Researcher: The target is a dual specificity protein phosphatase family protein from the FCB group of bacteria, possibly just one domain of it.

Target sequence: MDFVLDNIAIGSYEDAVNLSALEDHDITAVLDLTVETSYSLPPSILKLKVPMEDCMPMNHEHIRMALRWLRAVAEERKVLVHCLAGISRSTTMVLCYLYEEHGLSFQDAYTLIKSKRDRVQPHPALLESVQAYYNLTEDWQPTG

Starting minibinder, 64 residues: RLPRGWQIAFRFRGENGAVAYAEDNFDPREYGQITSEEAARRLMEILGLPPDAPAEEVAPEELR

Structure prediction before any mutation:
């Protein structure tokens, strides 16, 4: 897993089920964005599962619920945001978090995420749903 | 009892077929101080759901 902020990490399903890694990184909250995985965590770790299909537009209510939860728990906890590979769904969600909560442009948020986790590649269908969620009139695609 | 609490999960429903599943989303130190209904209501407020939205306690095998 790779920390984008001091309290927000992006990772894979393998990171989420590796309890030693969660403990070593002081992760006490997990946002699971998968449809395809099923697992449990120790009771000391908060979990929210918001099932999203890979490579498909995100439901706007899922975006809103996940971001509100993430904002609430990140105040006092280190959070792992994960999907299956930690490449697309989790990256897109953290991109929204940086835009909404830290005032970064999408490009600056992407640049920050990419600098910490080189493999990230948000899928265009996810990005289109994000643009619609924020009522943006111009298409954005990451560069760099 | 605290250990049994984390086997209980909630399913929340939003608009347009949205669902979210929360597991162990309360401070264990509050066990016995709040009801499961109150815990669900706090989570609904966090998630931005209407205050009259139903909370559904589900078995772990019903999680998606």

Where does the binder sit?

Modeller: Along the target strand from Leu46 to Val50, the helix carrying Glu61, His62, Arg64, Met65, Arg68 and Trp69, and nearby loops. The binder's second strand pairs with the target strand, while the end of its second helix meets the target helix. Nothing here has been made or tested, so all structures and binding effects are predictions.

Researcher: Each round changes the parent, the best design so far. What does Leu47→Tyr do in the binder's second helix?

Modeller: It is computed to be strongly unfavorable. Leu47 nestles against target Leu48, Met65 and Trp69, and its backbone hydrogen-bonds to target Arg64. With tyrosine, no reliable binding arrangement emerges. A rigid ring with a polar tip probably fits this hydrophobic patch poorly.

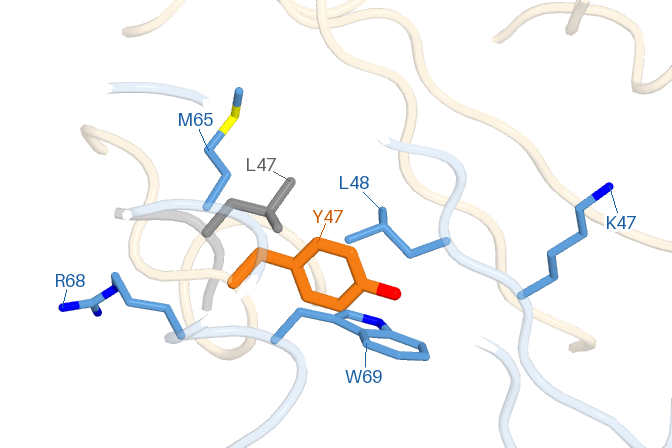
Leu47→Tyr laid onto the parent's pose near target Leu48, Met65 and Trp69, with the old side chain gray, the new one orange and target residues blue. Dashes in these pictures mark polar contacts in a single prediction; the discussion ignores those that don't recur across predictions.

Researcher: What about Ala18→Met and Tyr21→Ser in the second strand, with Arg64→His at the binder's tail?

Modeller: Predicted affinity is far lower. In the parent, Ala18 touches target Glu61 and His62, Tyr21 pairs backbones with target Lys49 and leans on Pro51, and binder Arg64 makes a backbone hydrogen bond to that same lysine. The variant cannot be placed with confidence. Crowding at 18 or losing the ring at 21 could each contribute.

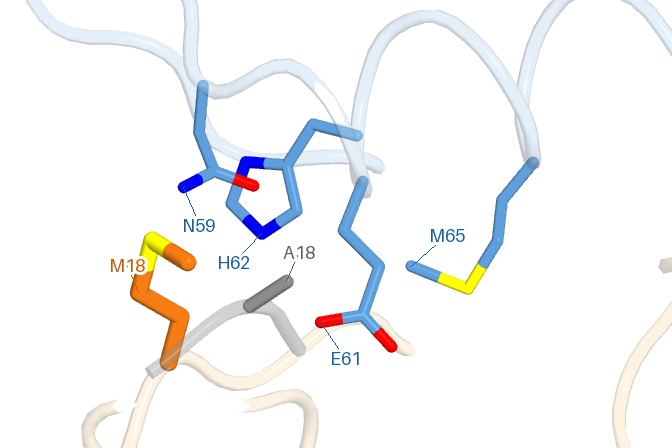
Ala18→Met beside target Glu61, His62 and Met65.

Researcher: And Asn25→Thr in the second strand, with Pro60→Asp in the tail?

Modeller: The pair underperforms in silico. Asn25 hydrogen-bonds to the target's Lys47 backbone and to Trp69, which it also rests against. Thr25 instead touches target Pro43 and bonds to its backbone. Position 60 has no lasting target contact either way. Losing the asparagine's contacts may matter, but the changes are not separated.

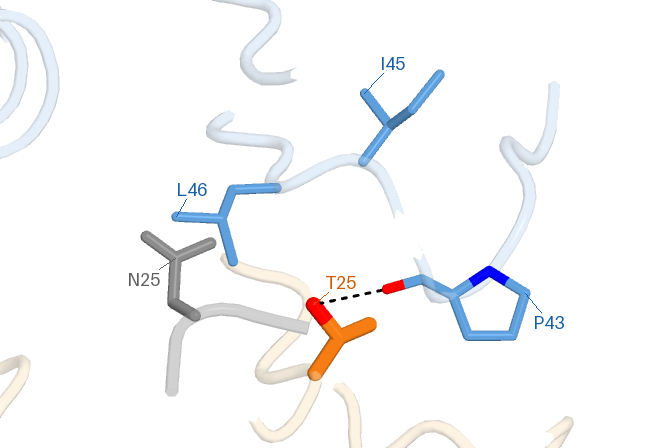
Asn25→Thr near target Pro43, Ile45 and Leu46, with the old binder laid onto the new pose.

Researcher: How do Glu15→Ile, Ala18→Val and Ala20→Lys fare?

Modeller: They are expected to give a much weaker binder, with no dependable pose. Isoleucine removes a like charge near target Glu61, which could help in principle. However, Ala18 lies against target Glu61 and His62, and Ala20 against Met65. Both spots may lack room, and lysine brings charge to a nonpolar contact.

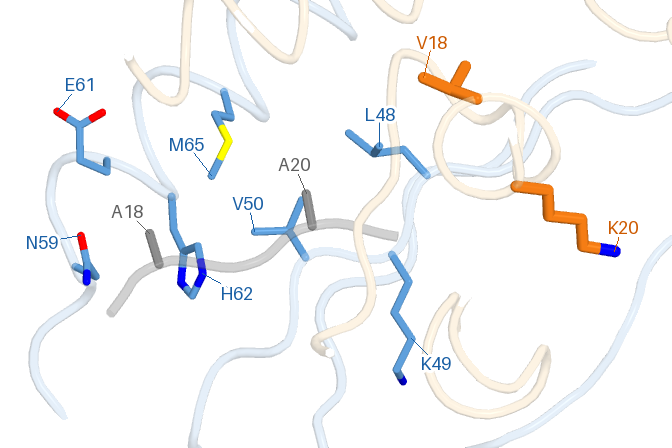
Ala20→Lys and Ala18→Val laid onto the parent's pose near target Glu61, His62 and Met65.

Researcher: What does Ala18→Gln do alone?

Modeller: It is predicted to be very harmful. Alanine's methyl group meets target Glu61 and His62, whereas glutamine leaves the binder's placement uncertain. This single change suggests that space is tight here, even for a side chain able to hydrogen-bond with those polar neighbors.

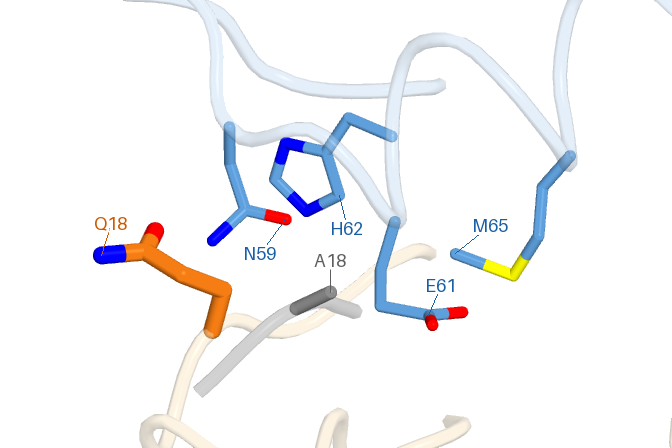
Ala18→Gln beside target Asn59, Glu61 and His62.

Researcher: Next come Glu23→Thr in the second strand and Leu49→Asp in the loop after the second helix.

Modeller: That variant underperforms badly in silico. Glu23 pairs backbones with target Lys47 and lies against it, while Leu49 covers target Met65. No trustworthy complex remains. Aspartate is a plausible culprit, since burying a carboxylate against methionine is costly, though threonine may share the blame.

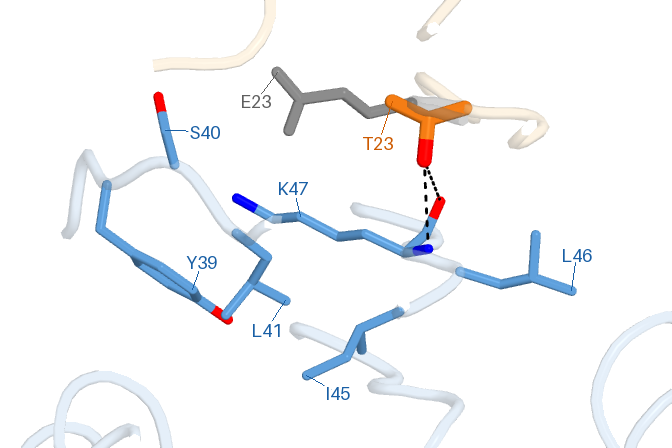
Glu23→Thr near target Ile45, Leu46 and Lys47.

Researcher: What happens with Ala18→Val, Phe26→Leu and Gly48→Ala?

Modeller: Predicted affinity falls sharply, and the binder has no well-defined position. In the parent, Phe26 only grazes target Leu46, and the Gly48 backbone bonds to target Arg64. Valine again adds bulk where Ala18 meets target Glu61 and His62. That fits the crowding idea, without clearing the other changes.

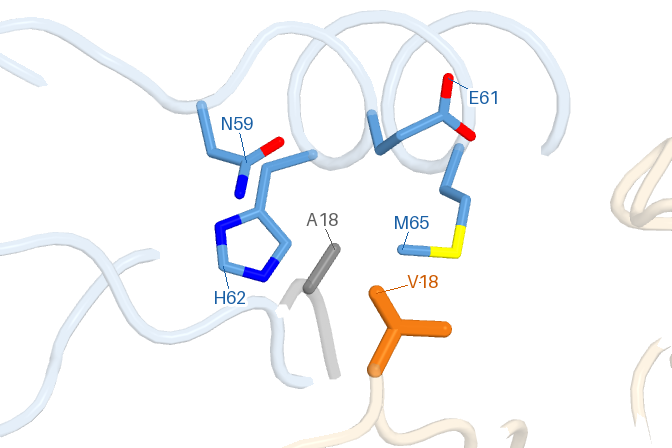
Ala18→Val laid onto the parent's pose near target Glu61, His62 and Met65.

Researcher: And Trp6→Tyr in the first strand, with Tyr21→Met and Leu47→Val?

Modeller: The combination is computed to be highly unfavorable. Trp6 has no persistent target contact, but Tyr21 lies over target Lys49 and Pro51, and Leu47 reaches target Leu48, Met65 and Trp69. The variant yields no credible pose. Valine may be too short for that patch, and methionine lacks tyrosine's flat face.

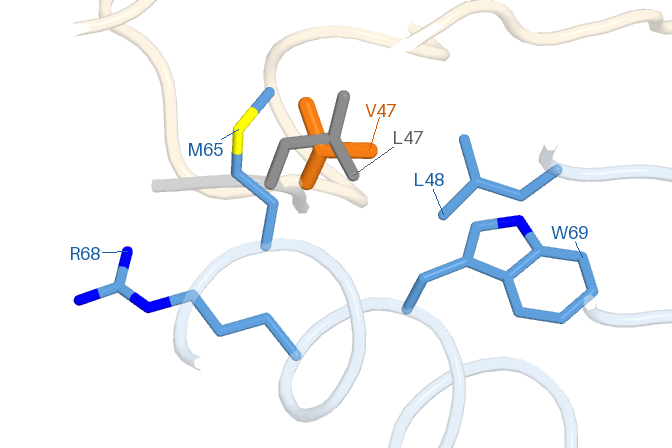
Leu47→Val beside target Leu48, Met65 and Trp69.

Researcher: How does Leu47→Phe compare with the parent?

Modeller: A far weaker binder is expected. Leucine's fit against target Leu48, Met65 and Trp69 gives way to an uncertain pose. Phenylalanine has no hydroxyl, so polarity alone is unlikely to explain the tyrosine result. The size and shape of the ring are the likelier problem.

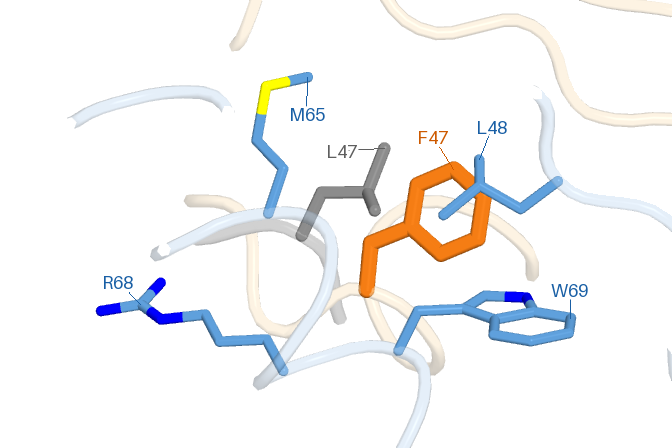
Leu47→Phe among target Leu48, Met65, Arg68 and Trp69.

Researcher: What about Glu15→Tyr in the loop before the second strand, with Glu45→Arg in the second helix?

Modeller: They are predicted to do substantial harm, leaving no convincing complex. Tyrosine removes the like charge near target Glu61 but adds bulk. Glu45 bonds through its backbone to target Arg68, so an arginine there might repel that partner. Neither effect is isolated.

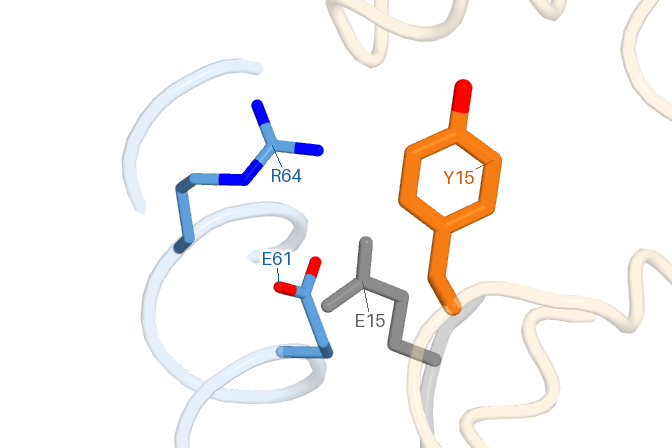
Glu15→Tyr near target Glu61 and Arg64.

Researcher: And Val19→Trp with Ala20→Tyr, both in the second strand?

Modeller: Together they give a much lower predicted affinity. The Val19 backbone bonds to target His62, and Ala20 sits against target Met65. With the aromatic pair, the binder finds no clear seat. The rings may keep its strand from approaching closely enough.

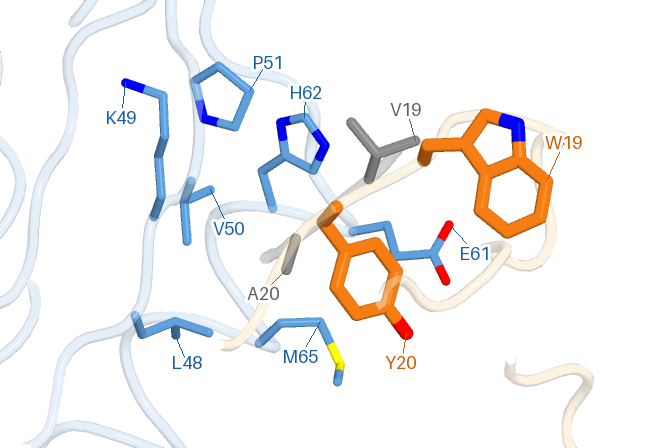
Ala20→Tyr and Val19→Trp near target Lys49, His62 and Met65.

Researcher: What does Met44→Arg do in the second helix?

Modeller: It outperforms the parent in silico by a wide margin and becomes the new parent. Neither residue holds a steady target contact. Elsewhere, binder Gln7 now touches target Pro43, Glu23 gains a hydrogen bond to the target's Lys47 backbone, and Tyr21 loses touch with target Pro51. The contacts do not explain so large a gain; an indirect effect on the binder's fold or seating is possible.

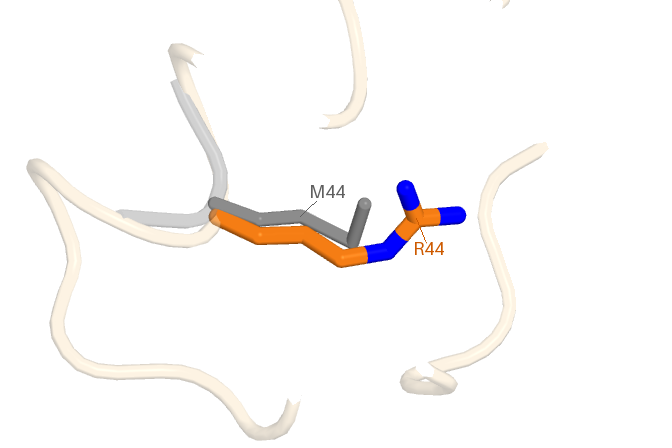
Met44→Arg, with no target residue close enough to be drawn.

Researcher: On that parent, how do Gly5→Arg, in the opening loop, and Glu23→Ser fare?

Modeller: They are computed to be favorable, and both carry forward. Ser23 keeps the backbone pairing and hydrogen bonding with target Lys47, while giving up glutamate's packing against it. That suggests the long acidic side chain is dispensable. Gly5 had no regular target contact, and Arg5 lies near the like-charged target Arg77. Nothing in these contacts clearly accounts for the gain.

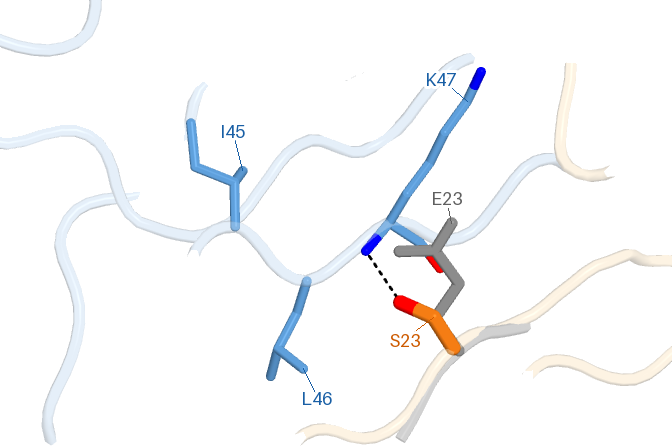
Glu23→Ser beside target Ile45, Leu46 and Lys47.

Researcher: What about Ile46→Gly with Leu47→Trp?

Modeller: The expected result is a much weaker binder, without a reliable pose. Ile46 contacts target Trp69 and Ala72 and bonds through its backbone to Arg68, while Leu47 meets target Leu48, Met65 and Trp69. Glycine removes a hydrophobic side chain and can loosen a helix. Tryptophan is bigger still than the rings already tried at 47.

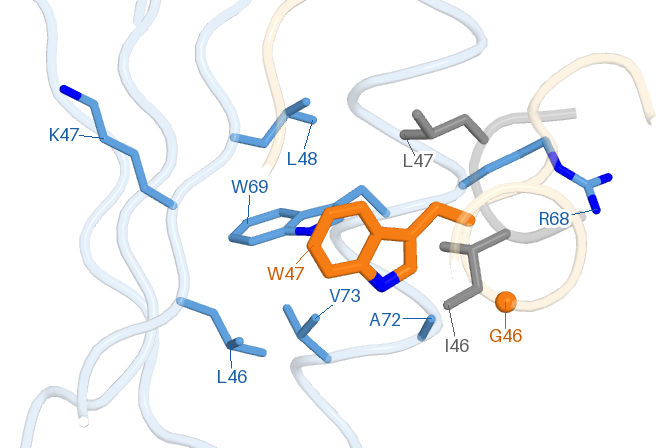
Leu47→Trp and Ile46→Gly laid onto the parent's pose near target Leu48, Trp69 and Ala72.

Researcher: And Ala22→Trp, midway along the second strand?

Modeller: It is computed to be very unfavorable. Ala22 just brushes target Lys47 and Leu48, whereas tryptophan presses against target Leu48 and Trp69. Meanwhile, binder Ile46 loses target Trp69, binder Leu63 loses its packing on target Lys47, and the Ala18 backbone bond to target Glu61 disappears. The ring seems to make its own contacts by displacing others.

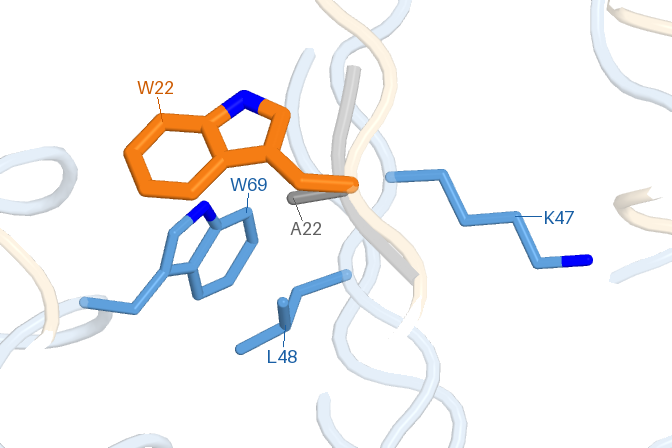
Ala22→Trp beside target Lys47, Leu48 and Trp69.

Researcher: What happens with Asn25→Thr, this time alongside Pro28→Ala and Gly32→Ala in the first helix?

Modeller: Predicted affinity is higher, and this becomes the parent. Asn25 by now bonds to the target's Pro43 backbone and touches Leu46, and threonine does the same. Unlike in its earlier round, it has no Trp69 bond to lose. Positions 28 and 32 make no sustained target contact before or after, though binder Arg5 gains one with target Pro43. The alanines may steady the helix, but no single change can be credited.

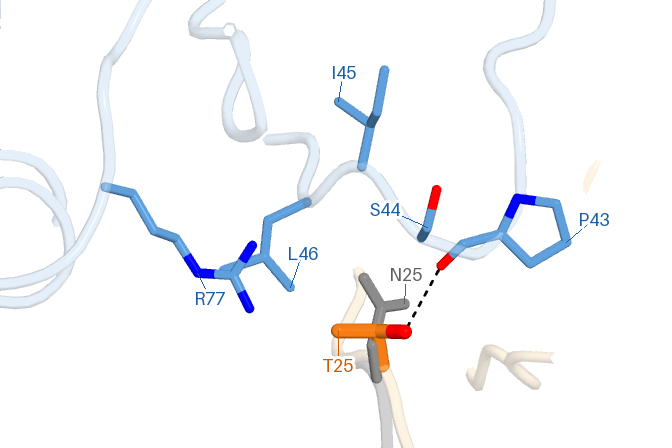
Asn25→Thr near target Pro43, Leu46 and Arg77.

Researcher: And Gly48→Pro, just after the second helix?

Modeller: It is predicted to be harmful, so the parent stays. Gly48 only skims target Arg64 and Arg68. Proline rests against Arg68, but the backbone bonds from binder Glu45 and Ile46 to that arginine vanish. Its constrained backbone probably distorts the end of the helix.

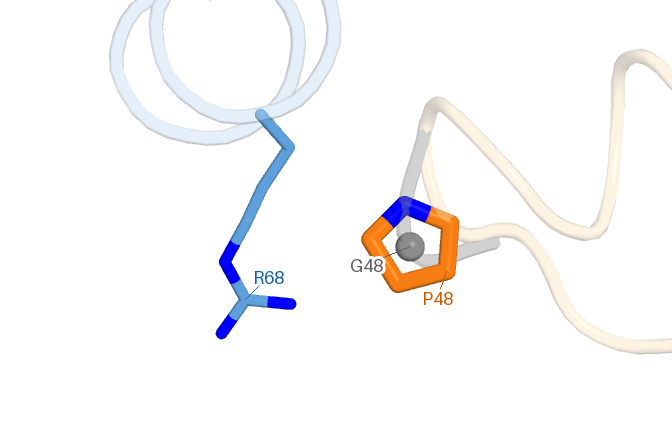
Gly48→Pro beside target Arg68.

Researcher: Which design is best overall?

Modeller: The one carrying Gly5→Arg, Glu23→Ser, Asn25→Thr, Pro28→Ala, Gly32→Ala and Met44→Arg. It far outperforms the start in silico, and its interface is predicted with confidence.

Final sequence: RLPRRWQIAFRFRGENGAVAYASDTFDAREYAQITSEEAARRLREILGLPPDAPAEEVAPEELR

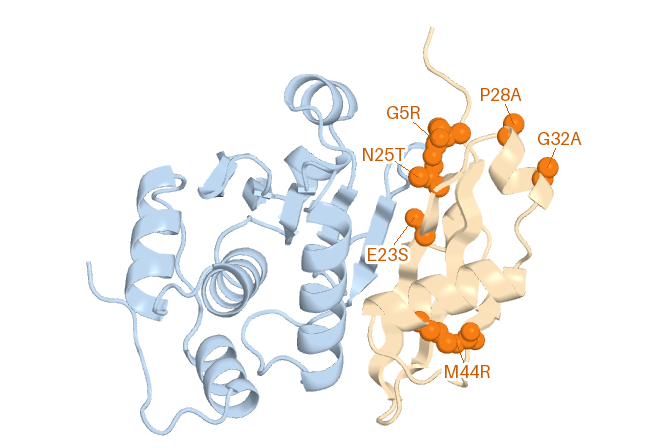
The final complex, with the target pale blue, the binder pale orange and side chains that differ from the start as orange spheres.

Researcher: So what does this target want from a binder?

Modeller: The predictions favor a close-fitting strand beside a hydrophobic helix end. Binder Tyr21 and Ser23 pair backbones with target Lys49 and Lys47, and Thr25 bonds to the target's Pro43 backbone. Small polar residues serve at 23 and 25, while tyrosine is the safer choice at 21. Alanine is favored at 18 and 22, and probably at 20, although that position only changed alongside others.

Binder Ile46, Leu47 and Leu49 supply aliphatic side chains for the patch around target Leu48, Met65, Trp69 and Ala72, with leucine preferred at 47. The backbones of 45 and 46 should stay available to target Arg68. Arginine is favored at binder position 44, despite lacking a steady contact.

The predictions argue against rings at 47, bulk at 18 or 22 and proline at 48, and less firmly against charged residues facing target Met65.